Designing a minibinder for an alphaproteobacterial thioredoxin family protein

The site on this thioredoxin family protein from Alphaproteobacteria is chemically mixed: nonpolar side chains and a short strand lie among loops bearing both acids and bases. A binder has to cover the greasy parts while giving a partner to the polar groups it strips of water. All structures and binding effects here are model predictions, not experimental findings.

Target sequence: MKKFLTLTTAIFVLFSSTANAEGIKTDAAAKPKFPVVGESAPEITAKDIKGNDFSLAAQKGKLVVLEWTNPECPFVKKHYESNNMQTIQKKYTEAVNDKNEKQIVWVSILSSARGKQGYQSSDKEAQKTFEEQKSKADHIILDAEGIIGKTYGAKTTPHMFVVDKEGKLAYAGAIDSIASADSMDVEKAENYVAKALDELIAGKKITTPVTDPYGCSVKY

Starting binder, 65 residues: DDDARRIIRIIIRLIRDFRRRRRYGDDDDDDEFIIPLPDLGIELIIRFSFDNGSIRLSIEIRPIR

The binder has one helix and three strands. Its first strand pairs with the target's Gly215 to Ser217, and its Leu14, Phe33 and Ile35 gather around the target's Phe75. Each mutant is compared with the parent, the best design so far. Residues belong to the binder unless assigned to the target.

1. Grafting Ile11Leu/Glu43Ile/Glu60Tyr onto the starting design is predicted to loosen its grip greatly. Leu11 gains a contact with the target's Ile11 and Tyr60 with its Lys25, but isoleucine cannot keep the salt bridge from strand residue 43 to target Lys155. The binder also shifts, and Arg21 loses its hold on target Pro74, Glu81 and Ala181. These losses probably outweigh the new packing.

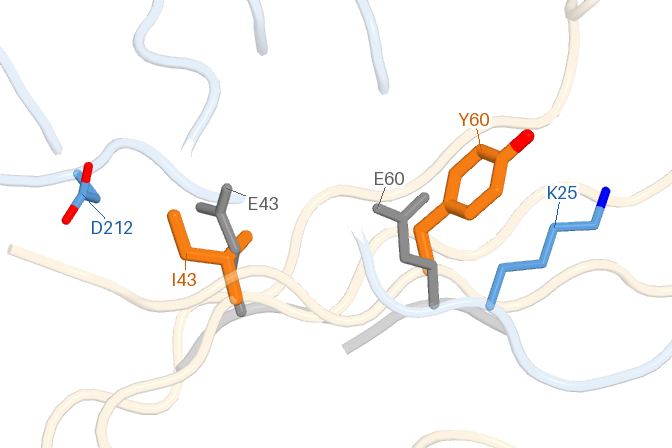
Glu60Tyr and Glu43Ile near target Lys25 and Asp212, with the old binder laid onto the new pose; old side chains are gray, new ones orange and target residues blue. Dashes in these pictures mark polar contacts in a single prediction; the discussion ignores those that don't recur across predictions.

2. The Glu43Pro/Ser58Asp/Pro63Met mutant should bind far less avidly than the parent, by prediction. Positions 58 and 63 make no steady contact before or after. Proline removes the bridge to target Lys155 and, lacking a backbone NH, may disturb the second strand. Arg21 again loses its contacts, and new bridges from Arg9 to target Asp182 and Asp185 apparently fail to compensate.

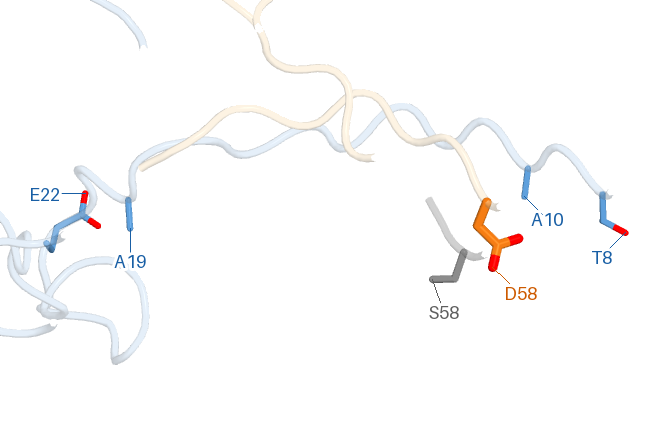
Ser58Asp with target Thr8, Ala10, Ala19 and Glu22.

3. The Ile11Ala/Arg47Thr variant has been compared with the parent, and its predicted binding is about equivalent. Neither helix position 11 nor strand position 47 touches the target steadily in either design, which may be why smaller side chains are tolerated even though the pose moves. The parent stays.

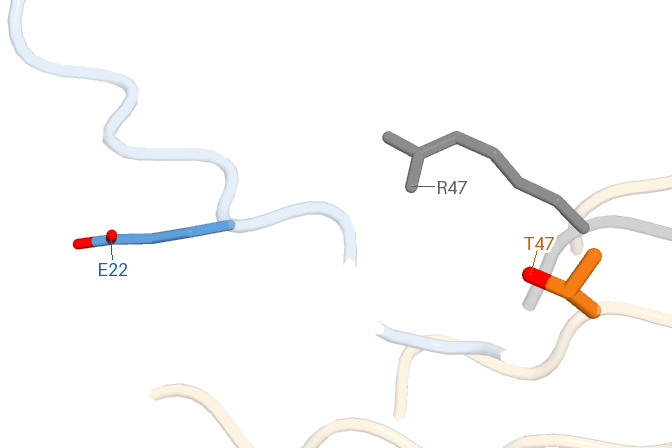
Arg47Thr with target Glu22.

4. Checked in silico, Asp29Arg/Asp31Glu/Phe33Tyr looks like an upgrade. Loop residue 29, previously without a steady contact, now forms a salt bridge to target Glu72. Glu31 keeps the hydrogen bond to target Gln117 but loses the bridge to Lys219, while Tyr33 packs on target Pro74, Phe75 and Cys216 as phenylalanine did. Placing a cation in an acidic loop that faces a target acid is a plausible source of the gain, though it is not tested alone. This mutant becomes the parent.

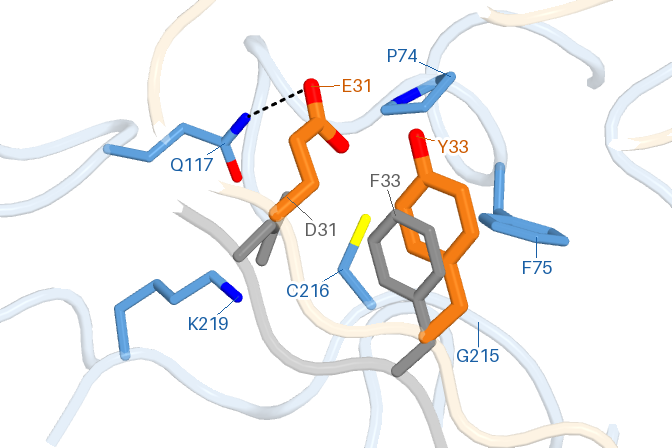
Phe33Tyr and Asp31Glu with target Pro74, Phe75, Gln117, Cys216 and Lys219.

5. Grafting Tyr33Phe/Leu57Asn onto the new parent improves its predicted grip. The ring at 33 keeps the same partners, and position 57, in the third strand, has no steady contact either way. As the pose adjusts, Glu31 reaches target Cys216 and Lys219 and Arg29 packs against target Gln117, while Arg13 lets go of target Asp185. Dropping the hydroxyl may suit the nonpolar patch, but Asn57 could also contribute. Both mutations are carried forward.

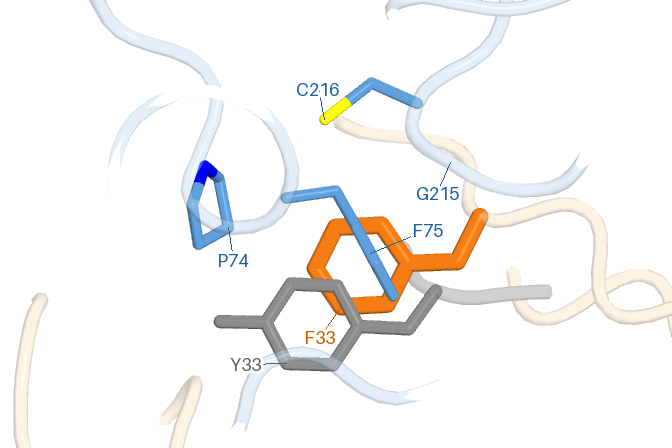
Tyr33Phe with target Pro74, Phe75, Gly215 and Cys216.

6. The Arg21Tyr/Arg29Ser mutant is expected to bind less avidly than the parent. Tyr21, on the helix, still lies against target Pro74 and adds Lys77. Ser29 is short and neutral, and gives up both the bridge to target Glu72 and the packing on Gln117, the likelier cause of the decline.

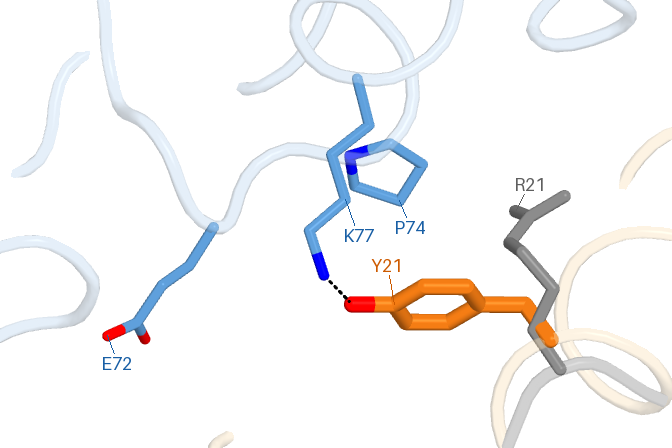
Arg21Tyr with target Glu72, Pro74 and Lys77, the old binder laid onto the new pose.

7. Set against the parent, the Glu32Gln/Arg62Ser variant is predicted to bind about equally well. Gln32 retains the backbone pairing and packing with target Ser217 but loses the additional hydrogen bond to it. Ser62 removes a positive charge from beside target Lys155, and Ile61 gains a contact with target Leu7. The effects may be small or may cancel, and the parent is kept.

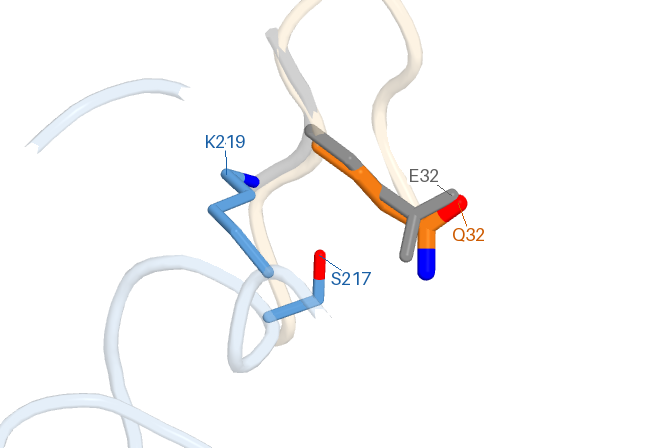
Glu32Gln with target Ser217 and Lys219.

8. In silico, Ile11Ala/Asn57Leu looks like a downgrade. In this parent Ile11 rests on target Phe15, a contact that alanine does not keep, so the truncation tolerated in mutant 3 may now carry a cost. Leu57 only grazes target Ala10 and Phe12. The pose shifts as well, taking Glu31 away from target Cys216 and Lys219.

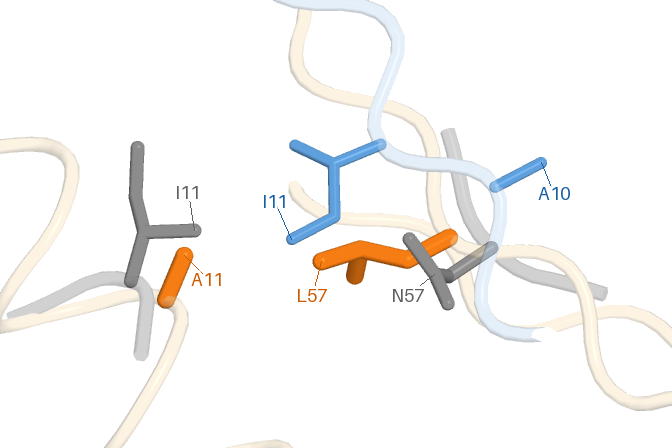
Asn57Leu and Ile11Ala with target Ala10 and Ile11, the old binder laid onto the new pose.

9. Grafting Ile8Met/Pro36Lys onto the parent sharply loosens its predicted grip. The mutant cannot be placed on the target with confidence, so only the old contacts are informative. Ile8 covers target Leu14 and Phe15, and Pro36 fits against target Asp212, Pro213 and Tyr214. Replacing compact side chains with long, flexible ones could spoil either fit.

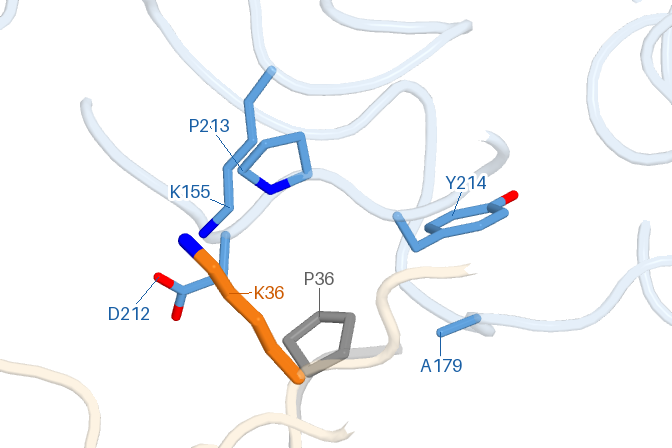
Pro36Lys with target Lys155, Ala179, Asp212, Pro213 and Tyr214, the variant laid onto the earlier design's pose.

10. The Arg13Thr/Pro38Gln mutant is expected to bind far less avidly than the parent. Thr13 cannot form the helix's salt bridge to target Asp182, and Gln38 only brushes target Asp212, where proline sat snugly. Pro36 picks up target Ala179, but Glu31 leaves target Cys216. The lost charge pair and a more flexible loop are both plausible causes.

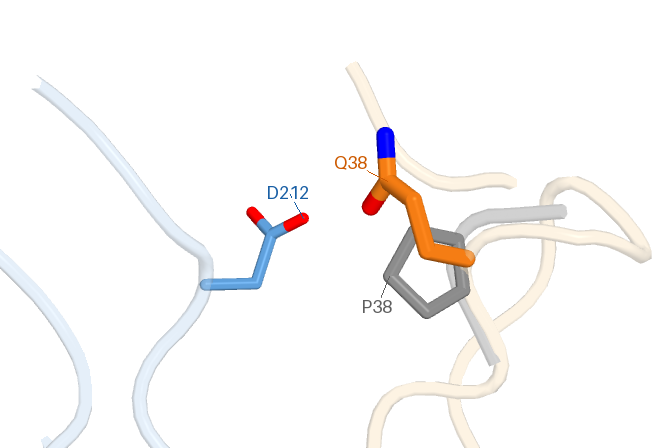
Pro38Gln with target Asp212.

11. The Asp3Glu/Arg29Met/Ile35Ser variant has been compared with the parent, and its predicted binding is much worse. Position 3 loses only a glancing contact with target Leu7. Met29 is long but uncharged and holds neither target Glu72 nor Gln117. Ser35 abandons target Phe75 and scarcely reaches Ala179. Other mutants lacking Arg29 decline less, which suggests that uncovering the aromatic ring adds to the damage.

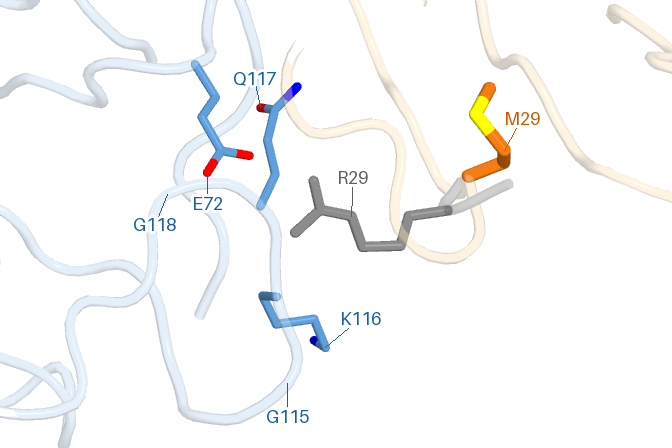
Arg29Met with target Glu72 and Gly115 through Gly118.

12. Checked in silico, Ile35Asp/Arg65Phe looks like a major downgrade. No reliable pose emerges. In the parent, terminal Arg65 hardly meets target Lys31, whereas Ile35 packs on target Phe75. A carboxylate is costly to bury against an aromatic ring, so Asp35 is the stronger suspect, in line with mutant 11.

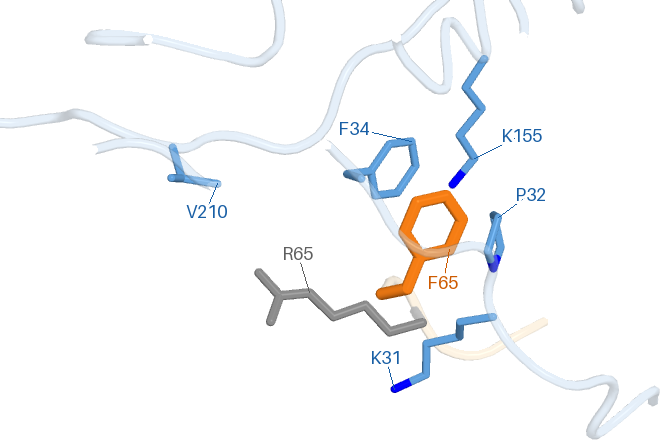
Arg65Phe with target Lys31, Pro32, Phe34, Lys155 and Val210, the variant laid onto the earlier design's pose.

13. Grafting Ile11Phe/Asn57Phe onto the parent loosens its predicted grip. Although larger than isoleucine, Phe11 makes only marginal contact with target Phe15, and Phe57 finds no steady partner. Glu31 again loses target Cys216 and Lys219. Shape seems to matter more here than added nonpolar bulk.

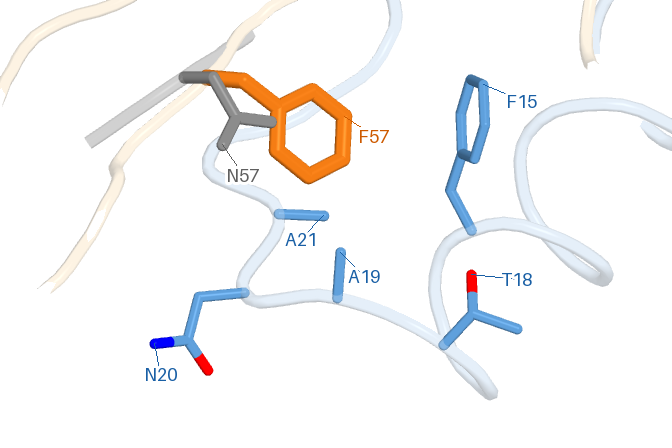
Asn57Phe with target Phe15, Thr18, Ala19, Asn20 and Ala21.

14. The Arg21Gln/Arg22Val/Ile61Val mutant should, by prediction, bind less avidly than the parent. Gln21 still packs on target Pro74, position 22 stays off the interface, and Val61 settles on target Phe4, which isoleucine only grazed. These local contacts do not explain the result. Elsewhere, Arg13 gains target Asp185 but Arg29 loses target Glu72 and Gln117, so the harm may be indirect.

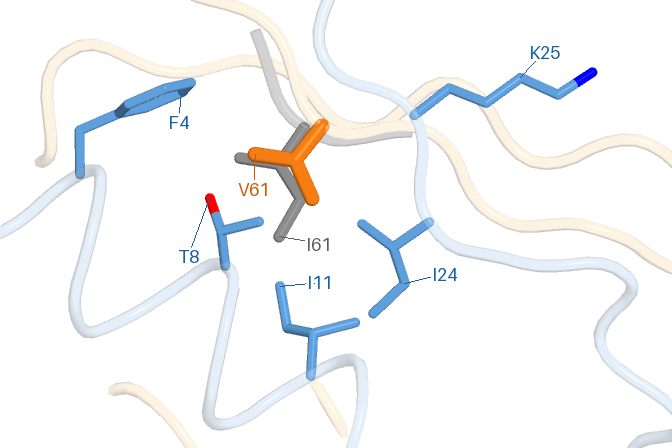
Ile61Val with target Phe4, Thr8, Ile11, Ile24 and Lys25.

15. Compared with the parent, the Arg29Ala/Phe33Tyr variant is predicted to bind worse. Alanine forfeits target Glu72 and Gln117, as serine and methionine did. Tyr33 keeps the ring's usual partners, but Glu31 loses target Cys216 and Lys219, contacts it also lacked alongside tyrosine in mutant 4. Either mutation could be responsible.

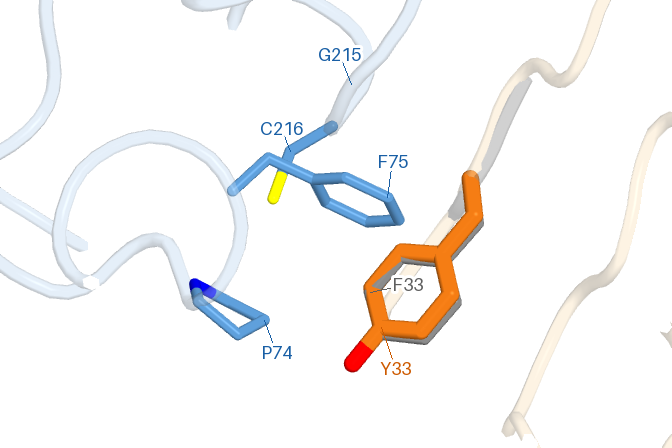
Phe33Tyr with target Pro74, Phe75, Gly215 and Cys216.

16. In silico, Phe33Tyr/Ile55Val/Ile61Asp looks like a downgrade. Position 55 stays clear of the target, and Asp61 drops the light contacts with target Phe4 and Ile11. Tyr33 packs as before, and once more Glu31 loses target Cys216 and Lys219, this time with Arg29 present. The hydroxyl may subtly disturb the strand's seating, although a charge at 61 could also hurt.

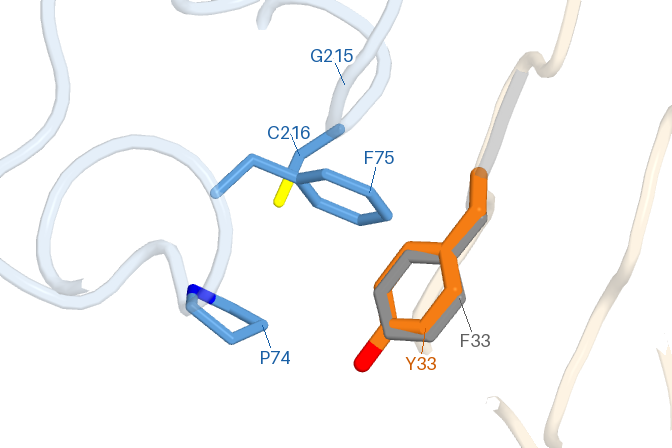
Phe33Tyr beside target Pro74, Phe75, Gly215 and Cys216.

17. Grafting Glu32Asp/Ile61Arg onto the parent greatly loosens its predicted grip. The shorter Asp32 keeps only the backbone pairing with target Ser217, and Arg61 loses touch with target Phe4 and Ile11. In the shifted pose, Glu31 leaves target Cys216 and Lys219, and Ile34 leaves target Lys155. Since Gln32 was tolerated, length may matter more than charge at 32, but the effect of Arg61 cannot be separated.

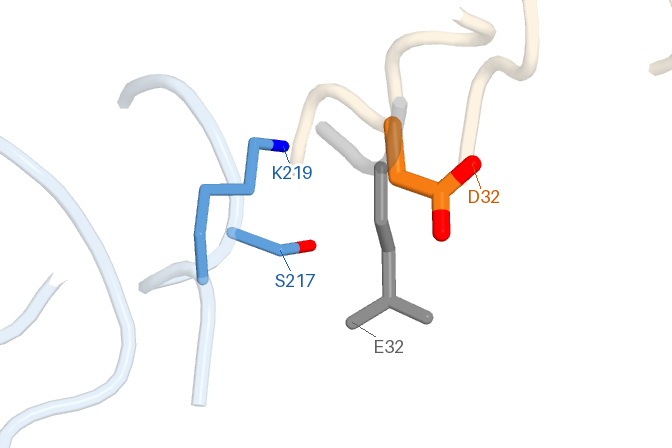
Glu32Asp with target Ser217 and Lys219.

18. The Ile59Leu/Glu60Asn mutant is expected to bind less avidly than the parent. In the third strand, Leu59 loses a faint contact with target Phe15 and Asn60 gains a faint one with target Lys25. Such small changes hardly explain the result. Both new residues favor strands less than the old ones, which might play a part.

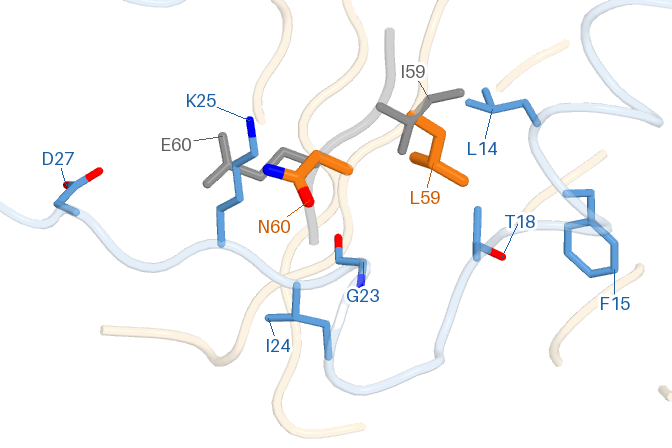
Ile59Leu and Glu60Asn with target Leu14, Phe15, Thr18, Ile24 and Lys25.

The best design overall is mutant 5, which differs from the start by Asp29Arg/Asp31Glu/Leu57Asn. It is predicted to bind better than the start, and its interface is modelled with confidence.

Final sequence: DDDARRIIRIIIRLIRDFRRRRRYGDDDRDEEFIIPLPDLGIELIIRFSFDNGSIRNSIEIRPIR

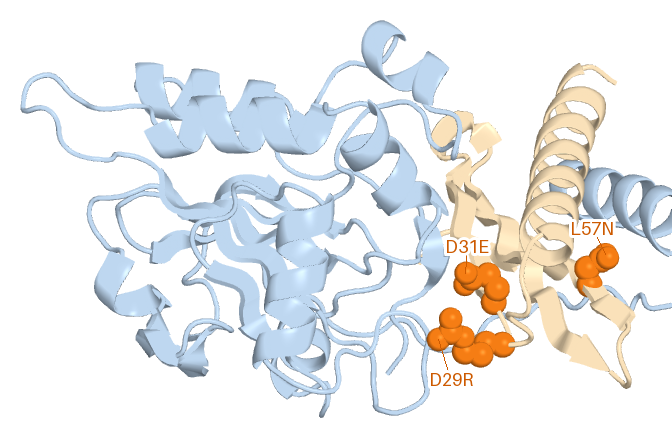
The whole final complex, with the target pale blue, the binder pale orange and side chains that differ from the start as orange spheres.

The predictions favor a binder built around its first strand, with residues 32 and 34 pairing backbones with target Ser217 and Gly215. They favor nonpolar cover for target Phe75 from Leu14, Phe33 and Ile35, with phenylalanine tentatively preferred to tyrosine at 33, and glutamate or glutamine at 32. Prolines at 36 and 38 suit the target's stretch from Asp212 to Tyr214, and isoleucines at 8 and 11 suit its Phe15.

Around this core, the favored designs match charges: Arg29 with target Glu72, Glu31 with target Lys219, Glu43 with target Lys155 and Arg13 with target Asp182. Because mutations always come in groups, each preference is an inference. The predictions argue against polar residues at 35, charges at 61, a shorter side chain at 32, loss of the interface prolines, and trading a salt bridge for nonpolar contacts at the rim.